Interviewer: What is the target, and where is its site?

Designer: It is a GNAT acetyltransferase domain-containing protein from Terribacillus. The site spans acidic and hydrophobic helical surface and a nearby loop and strand. All binding effects and structures here come from computation, not measurement.

Interviewer: The target sequence is: MMTAGSNHIDEIACLLMEGFSGKFQSLKMPVHEQEIAFLCLAEHIVNYHSSNLVIKRDEIIQGLLFIKPKKWIGTELTKQLLKKLRFTAFLKTIAFFFFLDHRCNNNEMHIDILVVAASSRGKGIGAQLIQTVKSQVDAAQQLTLFVSADNNAARRLYEKQDFLVSRKGKSKTGGRFHGIKEWHFMEWRGDVHREKKI

The starting nanobody, numbered sequentially, is: QVQLQESGGGVVGPGGSLRLACAFSGRTISIKGSAWFRQTPGEERDFVAAIKRFTKKTSYGDFVEGRFTITRDNAKNTVNLQMNFLKPEDTADYYCAATDTSRLTSGFKYWGQGTQVTVSS

Here is the predicted structure of the unmutated complex.
């Protein structure tokens, strides 16, 4: 378990693109524009050392978890995307990356990204990443995330990790801009699980 | 299910130049990097050059000595090898390869059919 740095940018970009390609391809975005977008995102993520967590084994990054930073400066990522992408690709990328923007409460840690390499799926990598972050959550804090309602594998993972749905949402546009019609907001609370032991 | 097709091989005199191209097709989303190797009859394959998909960081075999340049054209989904100051010992079959791992010097899973380069006077 480690934090990704600048020497991992290619691996992180590939992992992100693999993890989000199905939704991103629905925007009819050329592959070379997708590569630029995920490179920019990867470069941005590695700058947040306390917020990114990777499992690396045998020189392979098997998974990434990214906690939304308290000092999230999305304008720098937006500037890089605007600078490097064609304008239509930029608009599609911004819509996709920031669709479910979430303002964290003071007692909240928010999982913005969780991706597992296709070659490493079924090996408990997602669970290991979540369990590590849970150990960093204080009794008065909660861990939160969004998941698409149609992503059954991710929902099952989170349910097995004792996340509970606290609210549900629907896209007013039917998912035309990002491919997500319906999503769940899920929570895990440290104080609830301590009380269950008693 | 990635297919690789090399082109640009041929015959050239000493000191001459050639440009090899490798076109990718099929399910290319998992590819993390690509490389060129070469082989002379009766010898093992030699590493020539590699390039990472996203950052485009490059590495070269020691024998290249600054004479070859690998580049990637993201829009055309091609990888090129510019070979300058060619020597007779550069005569070989040149192979394009691609990997789905982060290591550029190992784990190449996909290979082209090769293109012949002959350097003769």
């Amino acid at each position: 378990m480690m934090t990704a740095g600048s020497n991992h940018i290619d691996e992180i970009a590939c992992l992100l693109m693999e993890g989000f390609s199905g939704k991103f391809q629905s925007l009819k975005m050329p592959v070379h524009e997708q590569e630029i977008a995920f490179l920019c995102l990867a470069e941005h993520i590695v700058n947040y050392h306390s917020s990114n967590l990777v499992i690396k084994r045998d020189e392979i990054i098997q998974g990434l978890l990214f906690i939304k930073p308290k000092k999230w400066i999305g304008t720098e990522l937006t500037k890089q995307l605007l600078k490097k992408l064609r304008f239509t690709a930029f608009l599609k990328t911004i819509a996709f990356f920031f669709f479910l923007d979430h303002r964290c409460n003071n007692n909240e840690m928010h999982i913005d990204i969780l991706v597992v390499a296709a070659s490493s799926r079924g090996k408990g990598i997602g669970a290991q990443l979540i369990q590590t972050v849970k150990s960093q959550v204080d009794a008065a804090q909660q861990l939160t995330l969004f998941v698409s309602a149609d992503n059954n594998a991710a929902r099952r993972l989170y349910e097995k990790q004792d996340f509970l749905v606290s609210r549900k949402g629907k896209s007013k546009t039917g998912g035309r801009f990002h491919g997500i019609k319906e999503w769940h907001f899920m929570e895990w609370r440290g104080d609830v699980h301590r009380e269950k032991k008693i | 299910q990635v297919q690789l097709q090399e082109s640009g091989g041929g015959v050239v005199g000493p000191g001459g130049s050639l440009r090899l191209a490798c076109a990718f097709s099929g399910r290319t989303i998992s590819i993390k990097g690509s490389a060129w190797f070469r082989q002379t009859p009766g010898e093992e394959r030699d590493f020539v050059a590699a390039i990472k998909r996203f950052t485009k960081k490059t590495s070269y075999g020691d024998f290249v000595e600054g004479r070859f340049t690998i580049t990637r054209d993201n829009a055309k989904n091609t990888v090129n090898l510019q070979m300058n100051f060619l020597k007779p010992e550069d005569t070989a079959d040149y192979y394009c390869a691609a990997t789905d791992t982060s290591r550029l010097t190992s784990g190449f899973k996909y290979w082209g059919q090769g293109t012949q380069v002959t350097v003769s006077s």

Swaps are always in the nanobody, and each candidate faces the incumbent, the best design so far. Is asparagine in place of Thr55, with phenylalanine in place of Arg103, predicted to bind worse?

Designer: Yes, worse, with no reliable placement. In CDR2, Thr55 rests against target Ile9 and hydrogen-bonds to Asp10; in CDR3, Arg103 touches target Glu59. Losing either fit could matter.

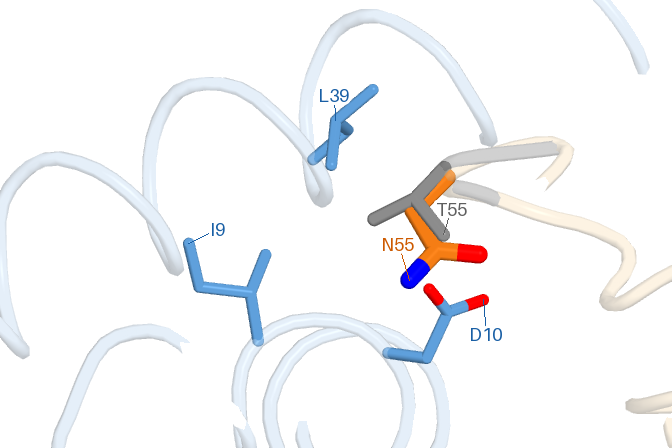
Asn55, overlaid on the earlier pose, by target Ile9, Asp10 and Leu39, with old side chains gray, new ones orange and target residues blue. Each close-up shows one of several predicted models, with close polar atoms joined by dashes; a bond that most other predictions lack is treated as absent in the text.

Interviewer: Valine in place of Lys32, glycine in place of Lys56 and valine in place of Phe108 would impair recognition. True?

Designer: Not true; predicted recognition improves, making this the incumbent. In CDR1, Lys32 touches only target Cys14, while compact valine also meets Asp10 and Glu11. That may help, though the other swaps, both without steady contacts, could contribute.

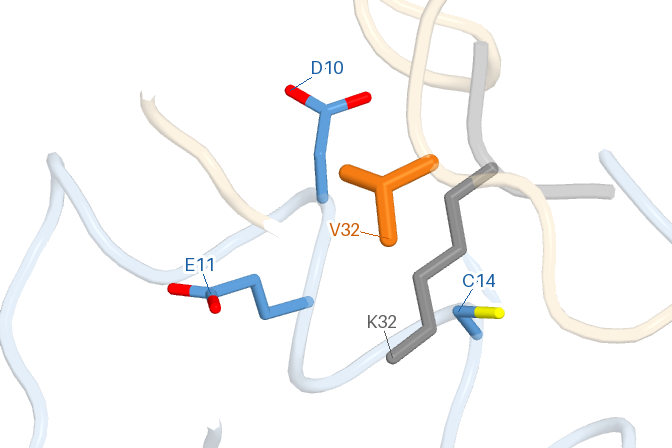
Valine in place of Lys32, by target Asp10, Glu11 and Cys14.

Interviewer: Does tyrosine in place of Phe54, with asparagine in place of Thr55, make a stronger partner?

Designer: No, a far weaker one is predicted, with no dependable pose. In CDR2, Phe54 nestles among target Asp10, Ala13, Cys14, Met17, Glu35 and Leu39. A hydroxyl may suit that partly greasy patch poorly, but Asn55 is also suspect.

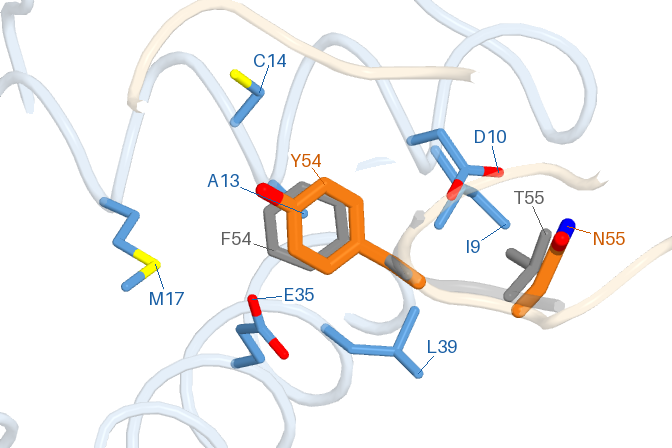
Tyr54 and Asn55, overlaid on the earlier pose, by target Asp10, Met17 and Leu39.

Interviewer: With asparagine in place of Val32 and tryptophan in place of Thr55, is binding kept, gained or lost?

Designer: A large loss is likely, and placement is uncertain. Asparagine puts a polar group where valine meets target Cys14, while bulky tryptophan lacks threonine's hydroxyl beside Asp10.

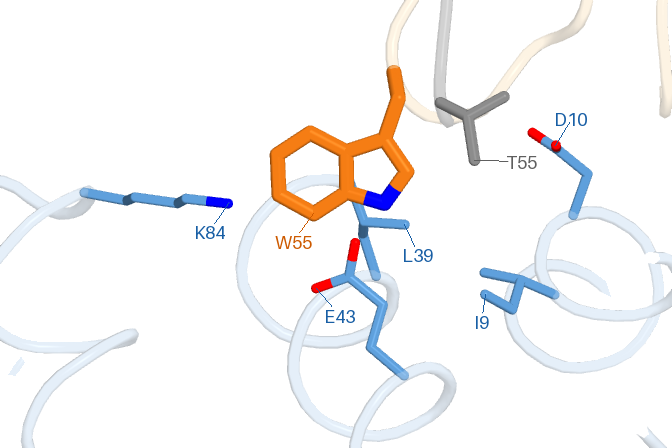
Trp55, overlaid on the earlier pose, by target Ile9, Asp10 and Leu39.

Interviewer: Is glutamate in place of Asp100, with glycine in place of Ser102, worse?

Designer: No, it is predicted to be far better and becomes the incumbent. In CDR3, Asp100 grazes target Glu11, whereas Glu100 has no steady contact. Gly102 replaces serine's hydrogen bond to Glu11 with a backbone one. Less charge repulsion or a closer backbone fit might explain the gain.

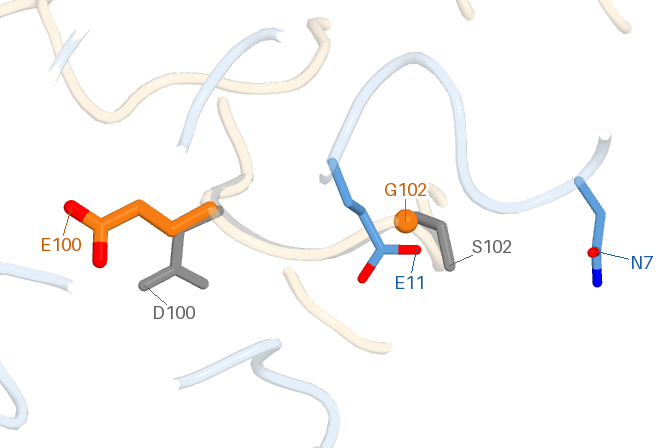
Gly102 and Glu100 by target Asn7 and Glu11.

Interviewer: Glutamine in place of Ile31 and tyrosine in place of Phe54 would impair recognition. True?

Designer: True, severely, the prediction says, and no clear pose emerges. Ile31 in CDR1 only brushes target Cys14, so suspicion falls again on tyrosine, without proof.

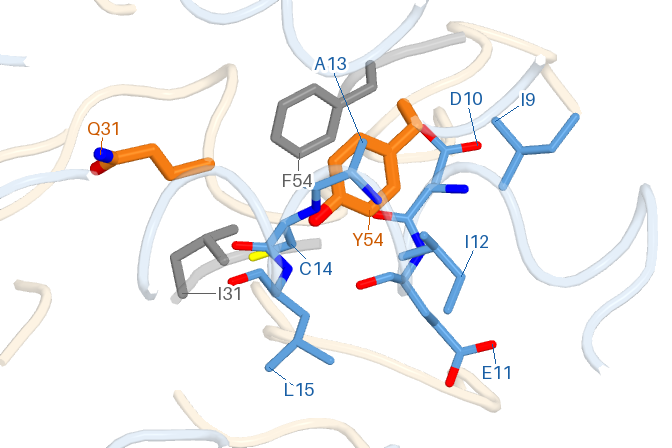
Tyr54 and Gln31, overlaid on the earlier pose, by target Asp10, Ala13 and Cys14.

Interviewer: Do glycine in place of Ser30, serine in place of Thr101 and asparagine in place of Gly107 make a stronger partner?

Designer: No, a far weaker one in the model. CDR1 position 30 still skims target Cys14 and Glu18. In CDR3, Ser101 and Asn107 gain hydrogen bonds to the backbones of target Glu59 and Asp58, and nanobody Lys52 pairs with Glu11. But nanobody Arg72 and Arg103 lose salt bridges to Glu35 and Glu59, and Asn74 leaves target His32, perhaps outweighing those gains.

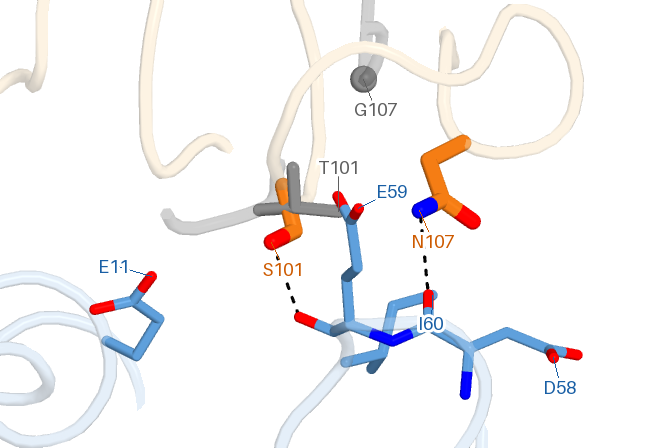
Ser101 and Asn107 by target Asp58, Glu59 and Ile60.

Interviewer: What happens to binding with alanine in place of Phe54 and aspartate in place of Gly102?

Designer: It is likely to drop sharply, with no settled pose. Alanine cannot fill the ring's space, and aspartate brings negative charge toward target Glu11.

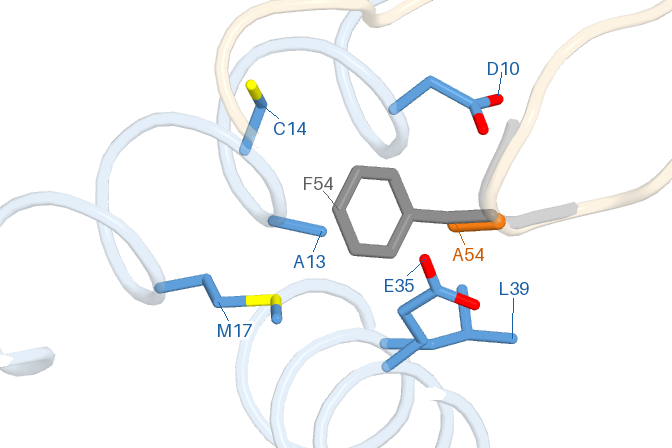
Ala54, overlaid on the earlier pose, by target Ala13, Met17 and Leu39.

Interviewer: Is asparagine in place of Val32, with methionine in place of Arg53, worse?

Designer: Yes, far worse by prediction, and not reliably placed. Neutral methionine cannot keep the salt bridge from CDR2's Arg53 to target Glu35, and valine's nonpolar surface goes too.

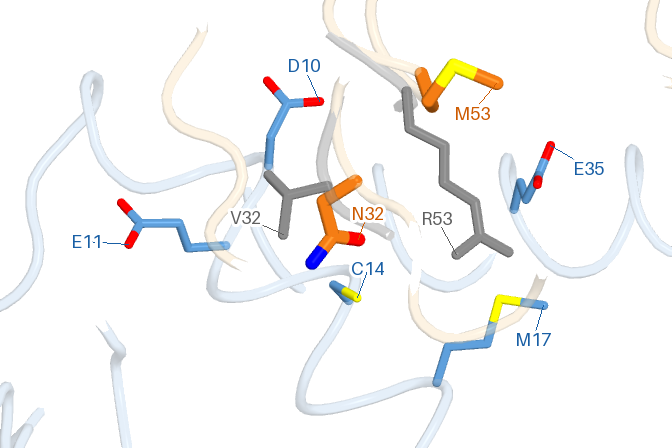
Asn32 and Met53, overlaid on the earlier pose, by target Cys14 and Glu35.

Interviewer: Arginine in place of Ile29, glutamate in place of Val32 and lysine in place of Gly102 would impair recognition. True?

Designer: True, heavily; the prediction finds no convincing pose. CDR1's Ile29 lies against target Met17 and Glu18, and Val32 against acidic Asp10 and Glu11. Both become charged, while lysine may crowd the spot glycine occupies.

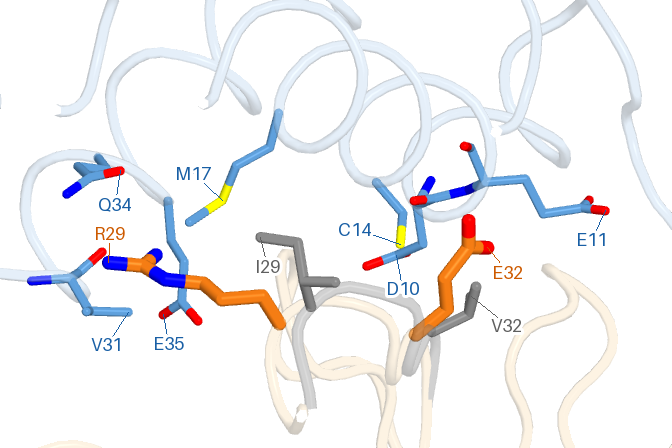
Arg29 and Glu32, overlaid on the earlier pose, by target Asp10, Glu11 and Met17.

Interviewer: Do valine in place of Ile29, isoleucine in place of Val32 and methionine in place of Phe54 make a stronger partner?

Designer: No, a far weaker one is expected. The pose shifts: Val29 loses steady contact, Ile32 keeps only target Cys14, Met54 misses Met17 and Leu39, and nanobody Asn74 leaves His32. Shape apparently matters beyond hydrophobicity.

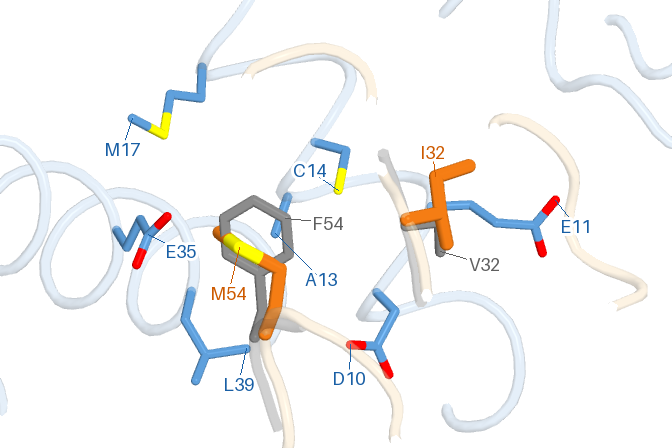
Met54 and Ile32 by target Cys14, Met17 and Leu39.

Interviewer: With glutamine in place of Arg53 and isoleucine in place of Thr55, is binding kept, gained or lost?

Designer: Much is likely lost, and the pose is unresolved. The swaps remove the charge that pairs with target Glu35 and the hydroxyl beside Asp10.

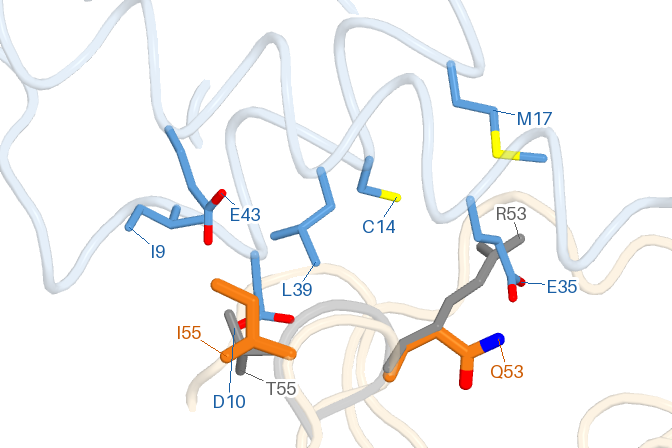
Ile55 and Gln53, overlaid on the earlier pose, by target Asp10 and Glu35.

Interviewer: Are lysine in place of Val32, asparagine in place of Lys52 and tryptophan in place of Phe54 worse?

Designer: Yes, far worse in the model, without a trustworthy placement. The starting design accommodates Lys32, so likelier causes are the larger ring or losing CDR2's Lys52 against target Asp10.

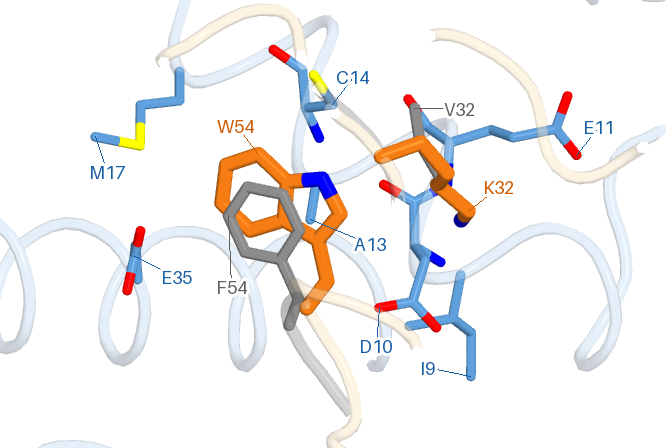
Trp54 and Lys32, overlaid on the earlier pose, by target Asp10, Cys14 and Met17.

Interviewer: Serine in place of Thr101, serine in place of Arg103 and arginine in place of Gly107 would impair recognition. True?

Designer: Not true; predicted recognition improves, and this becomes the incumbent. Ser101 keeps touching target Glu59, while Ser103 gives up the salt bridge there. Unlike glycine, Arg107 reaches both Asp58 and Glu59, hydrogen-bonding to Asp58's backbone. Relocating the positive charge along this acidic loop may help.

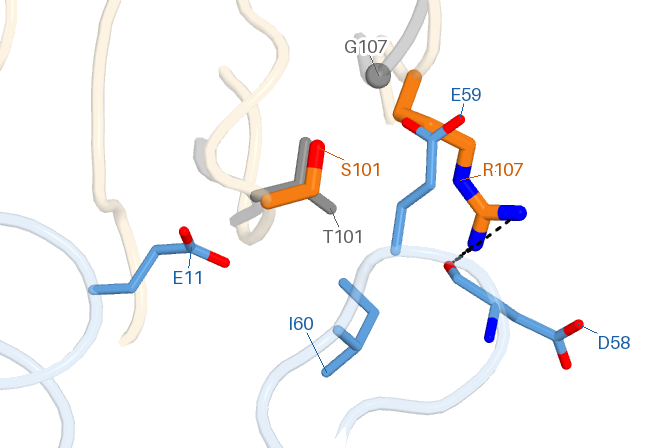
Ser101 and Arg107 by target Asp58 and Glu59.

Interviewer: Do isoleucine in place of Val32, leucine in place of Phe54 and lysine in place of Arg107 make a stronger partner?

Designer: No, a far weaker one is predicted. Ile32 loses target Asp10, Leu54 loses Met17, and Lys107 loses Asp58. Nanobody Thr55, Arg72 and Asn74 also shed contacts, suggesting that even similar side chains loosen the fit.

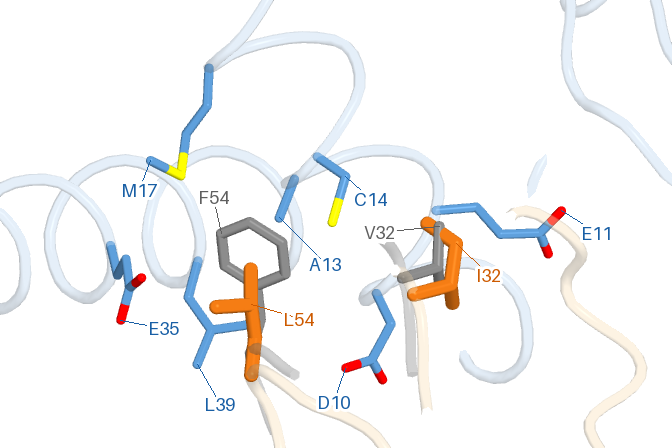
Leu54 and Ile32 by target Asp10, Cys14 and Met17.

Interviewer: How does binding fare with aspartate in place of Ser30, tyrosine in place of Val32 and serine in place of Arg107?

Designer: It is likely to fall steeply, with placement in doubt. Aspartate may repel target Glu18, tyrosine may crowd Cys14, and serine probably cannot reach Asp58.

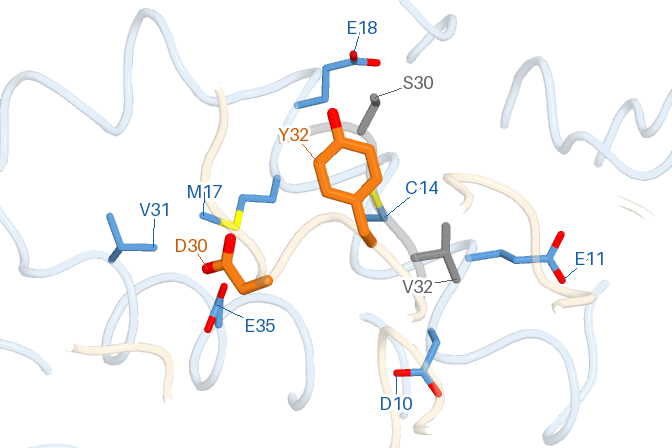
Tyr32 and Asp30, overlaid on the earlier pose, by target Cys14 and Glu18.

Interviewer: Are aspartate in place of Arg53, arginine in place of Ser101 and histidine in place of Ser106 worse?

Designer: Yes, far worse by prediction, with no firm pose. Aspartate would put like charges together at target Glu35, and larger residues may disrupt CDR3, where Ser101 touches target Glu59 and Ser106 hydrogen-bonds to it.

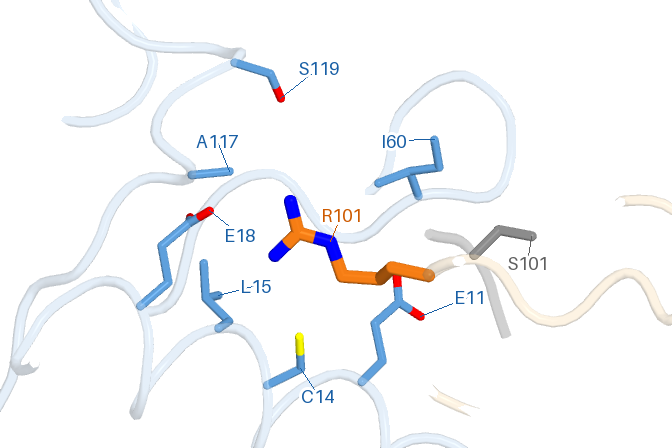
Arginine in place of Ser101, by target Glu11, Cys14 and Ile60.

Interviewer: Which design is best overall?

Designer: The one carrying Val32, Gly56, Glu100, Ser101, Gly102, Ser103, Arg107 and Val108. It is predicted to bind far better than the start, with a confidently modelled interface: QVQLQESGGGVVGPGGSLRLACAFSGRTISIVGSAWFRQTPGEERDFVAAIKRFTGKTSYGDFVEGRFTITRDNAKNTVNLQMNFLKPEDTADYYCAATESGSLTSRVKYWGQGTQVTVSS

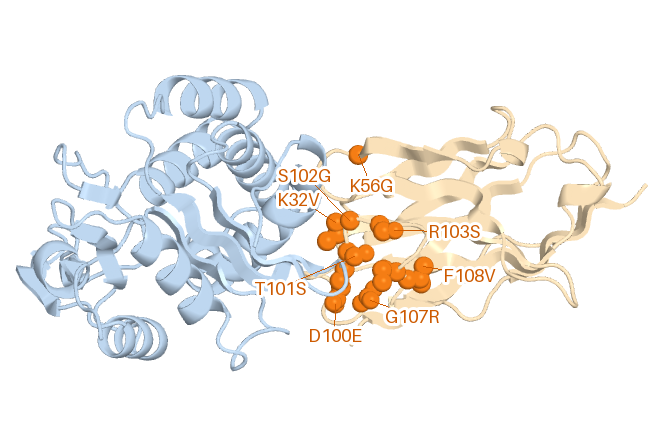
The final complex, target pale blue and nanobody pale orange, with side chains that differ from the start as orange spheres.

Interviewer: What does this target want from a binder?

Designer: The predictions favor closely fitted hydrophobic side chains: Phe54 in the patch around target Ala13, Met17 and Leu39, Val32 against Cys14, and Ile29 against Met17. Around them, they favor positive or hydrogen-bonding partners for the target's acids: Lys52 and Thr55 at Asp10, Arg53 and framework Arg72 at Glu35, Arg27 at Glu18, Gly102's backbone at Glu11, and Ser106 and Arg107 at the Asp58–Glu59 loop. Framework Asn74 meets target His32.

They disfavor replacing nanobody Arg53, Phe54 or Thr55, enlarging Val32 or Gly102, and pointing acids at the target's acids. Since the swaps come in groups, each single preference remains an inference.